The target, coenzyme PQQ synthesis protein D (PqqD) from an unclassified Roseburia: MNTTKNYQLRQAAGEYWLIRMDQQRFVYEKPIMLNEVGAMIWQQYMQGQTEKGIAALLQQTYGIDDQEAYQDVQQFIRQLREQGII

The starting binder, a nanobody numbered sequentially along its chain: QVQLVESGGGLVQAGGSLRLSCAASGRNFSTYVMGWFRQAPGKEREFVAAINMLNGRTYYADSVKGRFTISRDNAKNTVYLQMNSLKPEDTAVYYCAATRFASIGDFKPEDARYWGQGTQVTVSS

Here is the predicted structure of the unmutated complex.
């Protein structure tokens, strides 16, 4: 039942960062860097978009094949789950 | 079929230089992160350097900062690793890798989608 982790996306120094936000200010956890596409998937996913909807956005934005975009979104979300971020 | 083909490895004396190339084919890699890992005998594969092919940002392991430079040529789908001031501890098989264009920036081997076959770099003292 770990659904209370709170990550917020920040843009700093030309990079995107997921920063864990806890009630304790001194949580010793290194920020997680995302590339631009990863940051876009994160933002859309946190807004409640489906993986298929996000893949369609990636195809529209970058011209990527439907199947490849969907696989990339699925893999990115799986990575987030495996690392305990979501 | 996607292929990553490394070249430029070899034997060099400590303090010398080598330039590795990785030619990618089989798709457009302009939205990928591409880079280099290395594996010394008896060790796990470790990150060396990467470049975001979309925006040109570069990333380096602390052990190579200031000595190695990664660069790209998107028109050729090619990345380069200029290795200067080589040390015996740089001896390893160097692998080109490409990760999906959506990426979490840990630069771990399991994040790579495609791998090259590797090229041997040997630095003698």
């Amino acid at each position: 039942m770990n659904t209370t982790k709170n990550y917020q996306l920040r843009q700093a120094a030309g990079e995107y960062w997921l920063i864990r936000m806890d009630q304790q200010r001194f949580v010793y956890e290194k920020p997680i860097m995302l590339n631009e596409v990863g940051a876009m998937i994160w933002q859309q996913y946190m807004q409640g978009q489906t993986e298929k909807g996000i893949a369609a956005l990636l195809q529209q934005t970058y011209g990527i094949d439907d199947q490849e975009a969907y696989q990339d979104v699925q893999q990115f979300i799986r990575q987030l789950r495996e690392q305990g971020i979501i | 079929q996607v292929q990553l083909v490394e070249s430029g490895g070899g034997l060099v004396q400590a303090g010398g230089s080598l330039r590795l190339s990785c030619a990618a084919s089989g798709r457009n890699f302009s939205t990928y992160v591409m880079g280099w890992f290395r594996q010394a005998p008896g060790k796990e594969r470790e990150f060396v350097a990467a470049i975001n092919m979309l925006n040109g940002r570069t990333y380096y392991a602390d052990s190579v900062k200031g000595r190695f430079t990664i660069s790209r040529d998107n028109a050729k789908n090619t990345v380069y690793l200029q290795m200067n001031s080589l040390k015996p501890e740089d001896t390893a098989v160097y692998y080109c890798a490409a990760t999906r264009f959506a990426s979490i920036g840990d630069f771990k081997p399991e994040d790579a989608r495609y791998w090259g076959q590797g090229t041997q770099v040997t630095v003698s003292s």

The target site combines acidic residues (Glu15, Glu68, Asp72), a loop around Met33 and Asn35, and a hydrophobic helical surface (Val37, Phe76, Leu80). Initially, binder Arg57, Arg27 and Arg100 pair with those acids, respectively, while Phe101 and Ile104 in CDR3 cover the hydrophobic surface. All structures and outcomes here are computed, with no experimental check. Each step starts from the best design so far, the parent sequence.

## Step 1: positions 57 and 111

Bearing arginine 57 to tyrosine and aspartate 111 to glycine, the binder is predicted to bind less strongly. The changes remove a salt bridge to target Glu15 and a side chain that hydrogen-bonds to target Gln79. Either loss could matter, but the variant cannot be placed reliably.

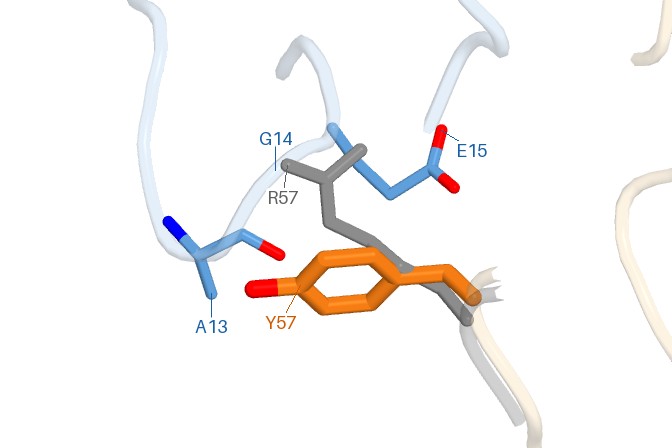
Arginine 57 to tyrosine, with the old side chain gray, the new one orange, and target Ala13, Gly14 and Glu15 blue. The close-ups each come from a single predicted structure, whose polar contacts are dashed; the text counts only contacts that most of the models share.

## Step 2: positions 53, 54, 101 and 103

Methionine 53 to phenylalanine, leucine 54 to proline, phenylalanine 101 to arginine and serine 103 to tyrosine: predicted binding improves, and all are kept. In CDR2, Phe53 meets target Val37 and Tyr62, and Pro54 rests on Glu36. In CDR3, Arg101 forms salt bridges with target Glu68 and Asp72, while Tyr103 lies against Met33 and pairs backbones with Asn35. Better charge matching and fuller packing may both contribute.

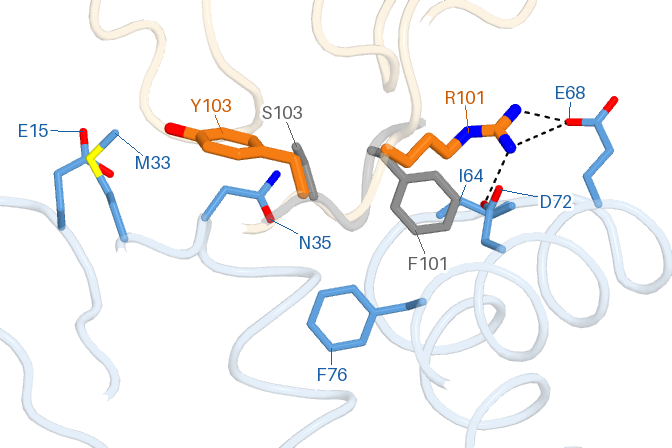
Phenylalanine 101 to arginine and serine 103 to tyrosine, with target Met33, Asn35, Glu68 and Asp72.

## Step 3: position 53

With phenylalanine 53 to leucine, modelled affinity seems about the same, so the parent sequence stays. Leucine loses the contacts with target Asn35, Val37 and Tyr62, suggesting that they are dispensable here.

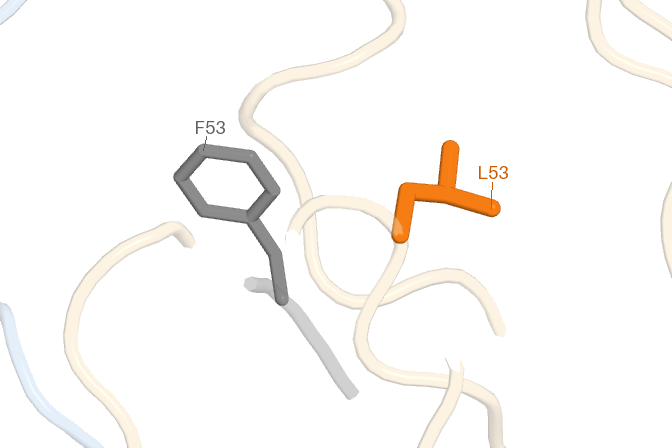
Phenylalanine 53 to leucine, with the old binder laid onto the new pose.

## Step 4: positions 27, 57 and 105

Carrying arginine 27 to valine, arginine 57 to asparagine and glycine 105 to arginine, the binder is predicted to bind far less strongly. No dependable pose emerges. Target Glu68 and Glu15 lose charged partners, and a bulky residue at binder position 105 may disrupt backbone pairing with target Met33.

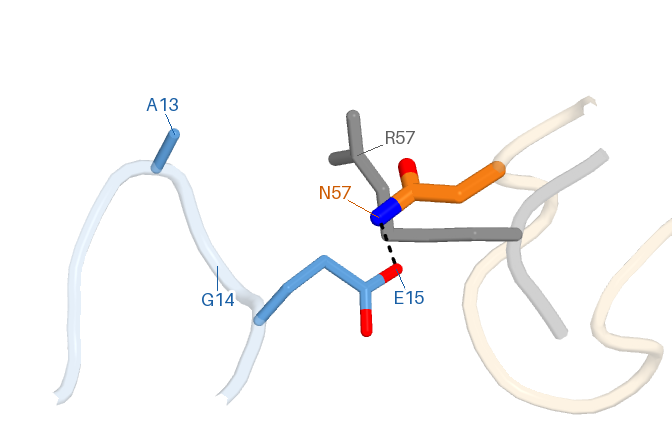
Arginine 57 to asparagine, with target Ala13, Gly14 and Glu15.

## Step 5: position 103

Tyrosine 103 to tryptophan: computed binding improves over the parent sequence, and the change carries forward. Packing on target Met33 and Asn35 and the backbone hydrogen bonds all persist. The larger ring may cover the loop better, though the contacts alone do not explain the gain.

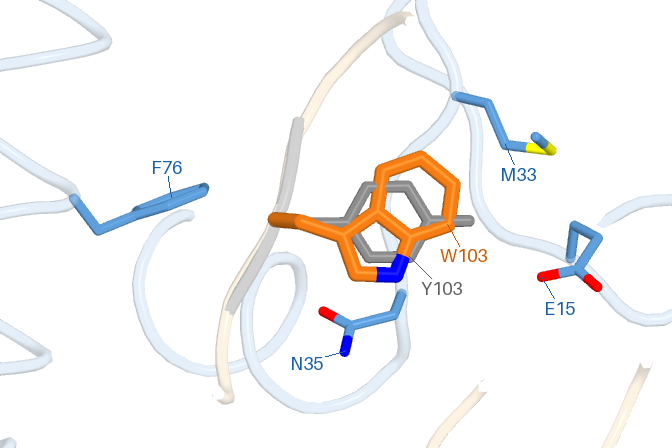
Tyrosine 103 to tryptophan, with target Met33, Asn35 and Phe76.

## Step 6: positions 54 and 105

With proline 54 to histidine and glycine 105 to isoleucine, predicted affinity appears far lower, and the pose is uncertain. In the parent sequence, Pro54 touches target Glu36 and Gly105 pairs with the backbone of target Met33. Branched isoleucine may obstruct that close approach, although histidine could also be responsible.

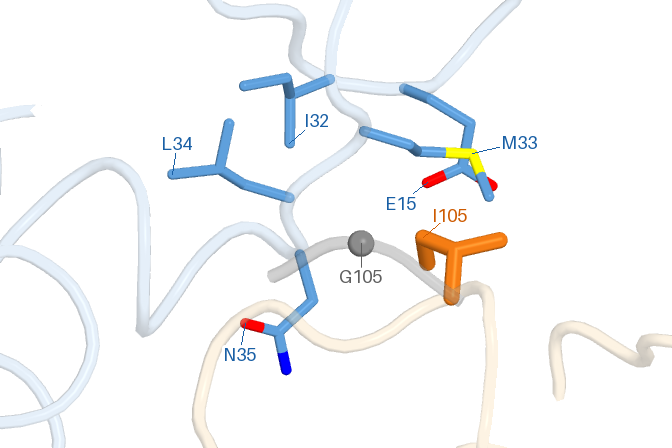
Glycine 105 to isoleucine, laid onto the earlier pose, with target Ile32, Met33 and Leu34.

## Step 7: position 52

Bearing asparagine 52 to isoleucine, the binder has essentially unchanged predicted strength, and the change is dropped. Both residues only graze target Glu15 and Asn35, which may be why polarity matters little here.

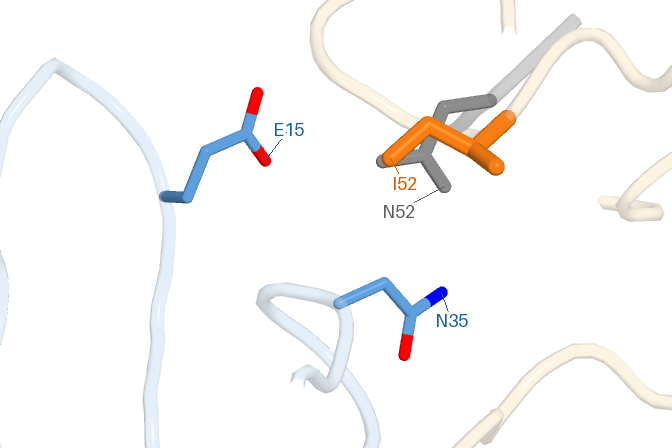
Asparagine 52 to isoleucine, with target Glu15 and Asn35.

## Step 8: positions 53, 101, 105 and 113

Phenylalanine 53 to methionine, arginine 101 to histidine, glycine 105 to asparagine and arginine 113 to leucine: modelled binding deteriorates. The pose shifts, and the shorter, mostly neutral His101 sits on target Val37, Gly38 and Phe76 without arginine's salt bridges. Binder positions 103 and 105 lose their backbone pairing and Met53 makes no lasting contact, leaving several plausible causes.

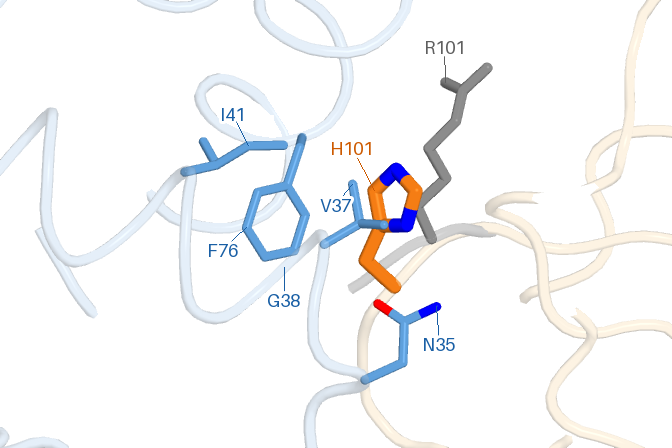
Arginine 101 to histidine, with the old binder laid onto the new pose, near target Val37, Gly38 and Phe76.

## Step 9: positions 33 and 52

With valine 33 to aspartate and asparagine 52 to leucine, computed affinity seems higher, and both are kept. In CDR1, Asp33 hydrogen-bonds to target Asn35, which valine only brushes. Binder Leu52 has no stable contact, while Ile104 gains packing on target Leu18 and Leu80. The new hydrogen bond is a plausible contributor, though not isolated here.

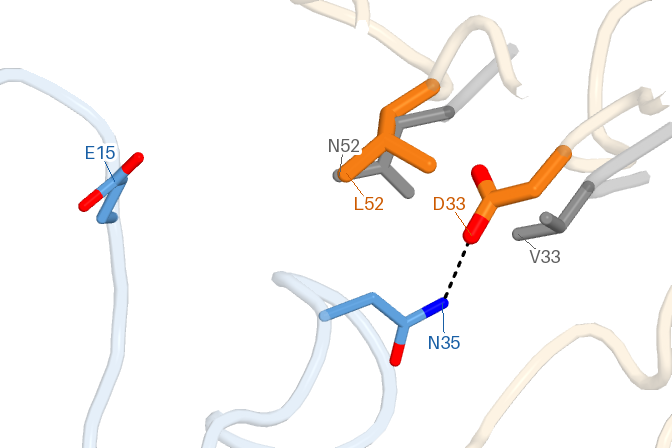
Valine 33 to aspartate and asparagine 52 to leucine, with target Glu15 and Asn35.

## Step 10: positions 53, 55 and 103

Bearing phenylalanine 53 to isoleucine, asparagine 55 to serine and tryptophan 103 to asparagine, the binder is expected to bind far less strongly. Its Asn103 keeps the backbone hydrogen bonds but loses the packing on target Met33, Leu34 and Asn35, and Ile53 leaves target Tyr62. Backbone bonding apparently cannot make up for the lost aromatic surfaces.

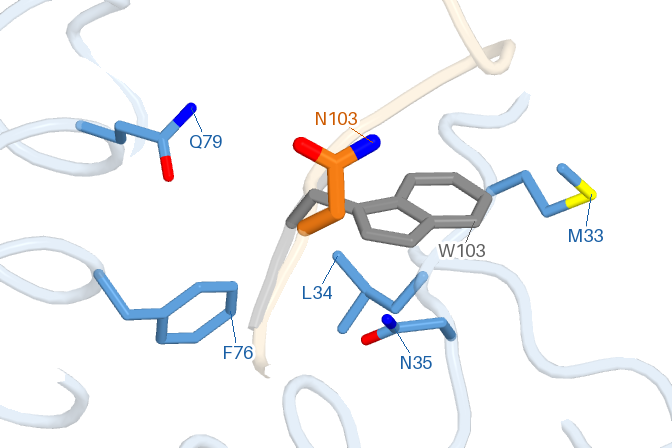
Tryptophan 103 to asparagine, with target Met33, Leu34 and Asn35.

## Step 11: positions 31, 111 and 113

Threonine 31 to leucine, aspartate 111 to proline and arginine 113 to tyrosine: predicted binding deteriorates. Binder Leu31 touches target Ile64 as threonine does. Likelier costs are the loss of Arg113's salt bridge to target Asp72, or proline constraining CDR3.

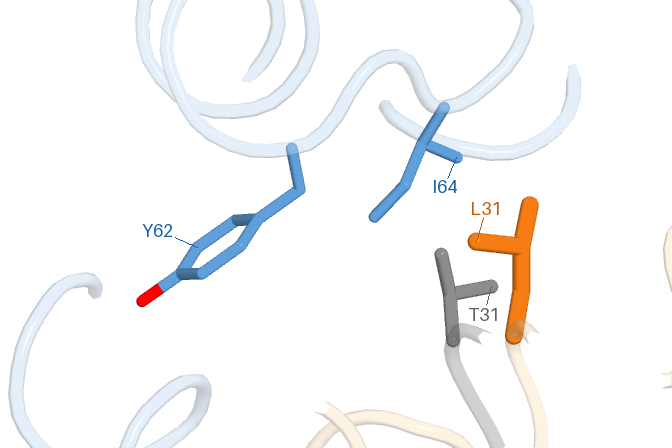
Threonine 31 to leucine, with target Tyr62 and Ile64.

## Step 12: positions 103, 106 and 107

With tryptophan 103 to tyrosine, aspartate 106 to proline and phenylalanine 107 to tyrosine, modelled affinity appears higher, giving a new parent sequence. Positions 103 and 107 stop packing on target Met33, but binder Arg27 regains its salt bridge to Glu68, Ala102 hydrogen-bonds to target Gln79, and Ile104 reaches target Gln83. Since tryptophan alone beats tyrosine in step 5, the gain may come from the other changes, perhaps proline stiffening the loop.

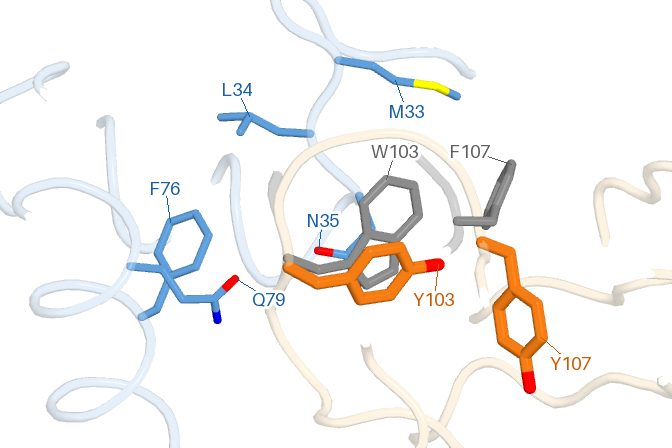
Tryptophan 103 to tyrosine and phenylalanine 107 to tyrosine, with target Met33, Leu34 and Asn35.

## Step 13: positions 54, 100, 102 and 104

Carrying proline 54 to tyrosine, arginine 100 to glycine, alanine 102 to proline and isoleucine 104 to leucine, the binder is predicted to bind far less strongly. Its Tyr54 and Leu104 retain much of the old packing, but positions 100 and 102 both lose target Gln79. Flexible glycine and proline, which lacks a backbone NH, may distort CDR3.

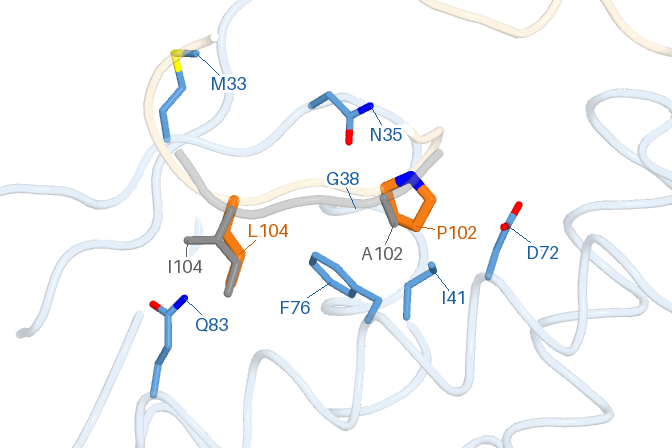
Isoleucine 104 to leucine and alanine 102 to proline, with target Ile41, Asp72, Phe76 and Gln83.

## Step 14: positions 100 and 102

Arginine 100 to leucine and alanine 102 to aspartate: computed binding deteriorates sharply. Position 100 trades target Gln79 for Gln75. Where alanine fits against target Val37 and Phe76, aspartate also meets Ile41 and Asp72. Placing a carboxylate among hydrophobic residues and beside another acid is probably costly.

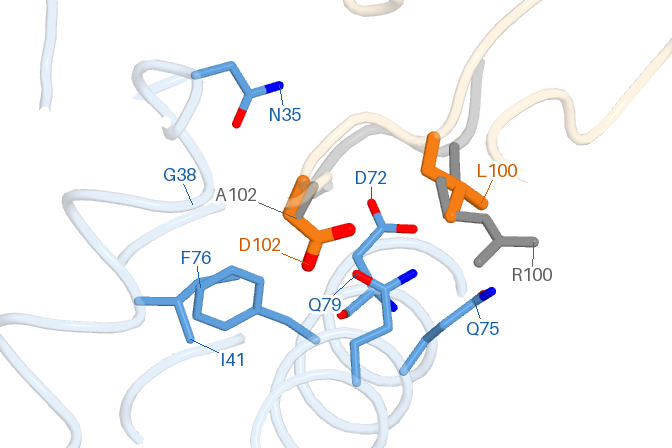
Alanine 102 to aspartate and arginine 100 to leucine, with target Ile41, Asp72, Gln75 and Phe76.

## Step 15: position 59

With tyrosine 59 to alanine, predicted affinity seems lower than the parent sequence's. Tyrosine both packs against target Glu15 and hydrogen-bonds to it, and alanine does neither. New contacts between binder Arg57 and target Gly14 apparently do not compensate.

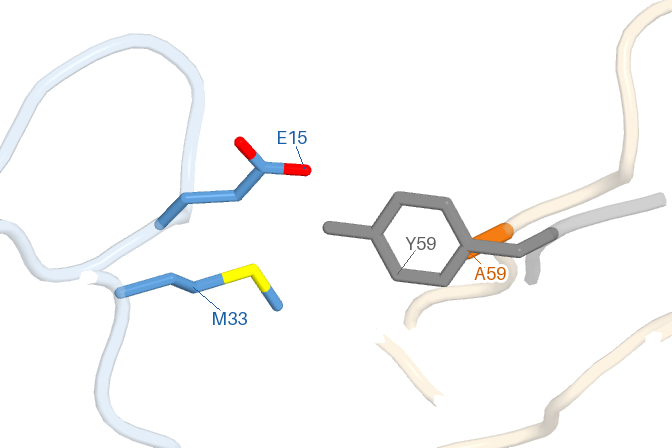
Tyrosine 59 to alanine, with target Glu15 and Met33.

## Step 16: positions 101 and 103

Bearing arginine 101 to tyrosine and tyrosine 103 to leucine, the binder is expected to bind far less strongly. The pose shifts: Tyr101 cannot form arginine's salt bridges, and Leu103 leaves target Asn35 for the surface around Phe76 and Leu80. Binder Arg100 picks up target Glu68, but Ala102 loses its contacts, suggesting a poorer seating of CDR3.

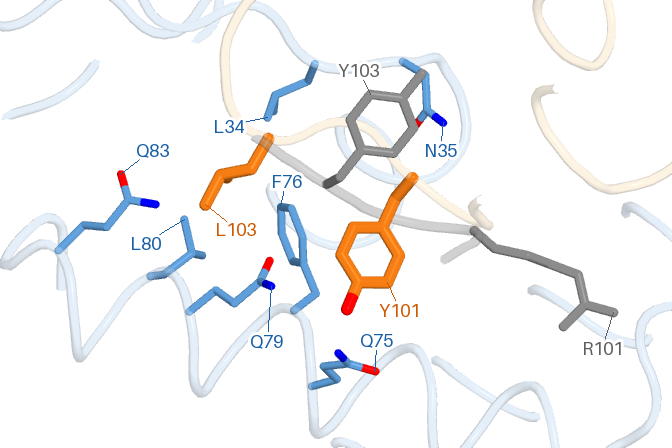
Arginine 101 to tyrosine and tyrosine 103 to leucine, with target Asn35, Gln75, Phe76 and Leu80.

## Step 17: position 33

Aspartate 33 to threonine: modelled binding deteriorates versus the parent sequence. This residue's hydrogen bond to target Asn35 disappears, although binder Tyr103 regains backbone pairing there. That supports a role for aspartate in the gain at step 9.

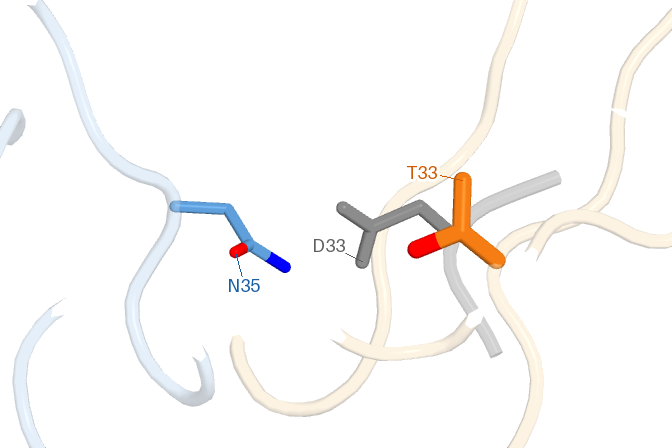
Aspartate 33 to threonine, with target Asn35.

## Step 18: positions 53, 57, 102 and 106

With phenylalanine 53 to glutamine, arginine 57 to tyrosine, alanine 102 to valine and proline 106 to serine, computed affinity appears far lower. Without a trustworthy pose, the cause is unclear. The salt bridge to target Glu15 is no longer possible, and valine may crowd target Val37 and Phe76.

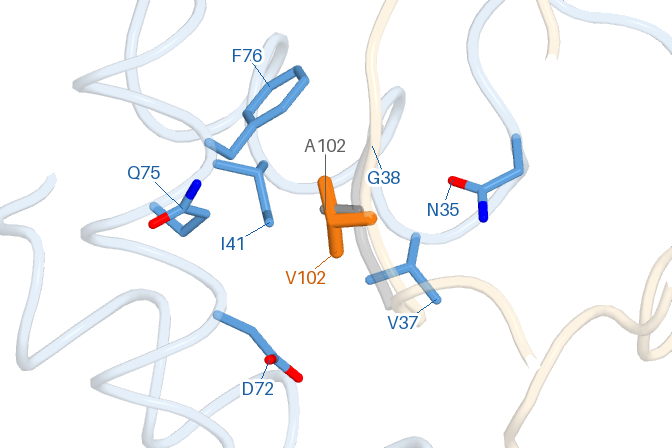
Alanine 102 to valine, with target Val37, Ile41, Asp72 and Phe76.

## What the predictions favor

The best design comes from step 12 and is predicted to bind far better than the start: QVQLVESGGGLVQAGGSLRLSCAASGRNFSTYDMGWFRQAPGKEREFVAAILFPNGRTYYADSVKGRFTISRDNAKNTVYLQMNSLKPEDTAVYYCAATRRAYIGPYKPEDARYWGQGTQVTVSS

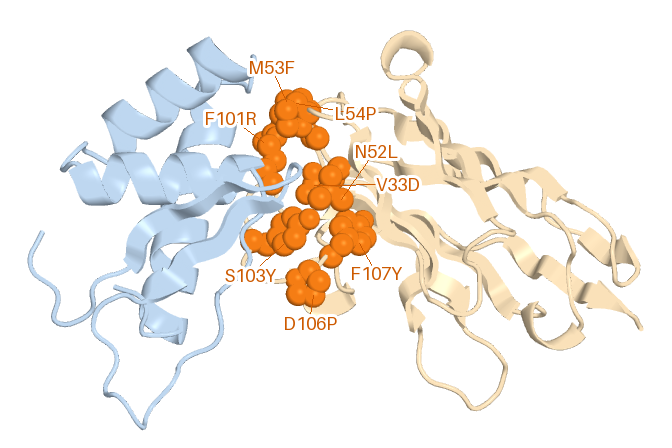
The final complex, with the target pale blue, the binder pale orange, and side chains that differ from the start as orange spheres.

CDR3 carries much of this confidently modelled interface. The predictions favor arginine at 101 for target Glu68 and Asp72, small alanine at 102 against Val37 and Phe76, and an aromatic ring at 103 over Asn35. They also favor a hydrophobic residue at 104 against target Leu34, Phe76 and Leu80, and glycine at 105 for backbone pairing with Met33. Most of these preferences are inferred from combined changes.

Single changes support binder Asp33, which hydrogen-bonds to target Asn35, and Tyr59, which joins Arg57 in holding target Glu15. Binder positions 52 and 53 look more forgiving, accepting isoleucine and leucine respectively.

The predictions argue against removing the arginines that face the target's acids, putting charge or bulk at 102, giving up the ring at 103, or adding a side chain at 105.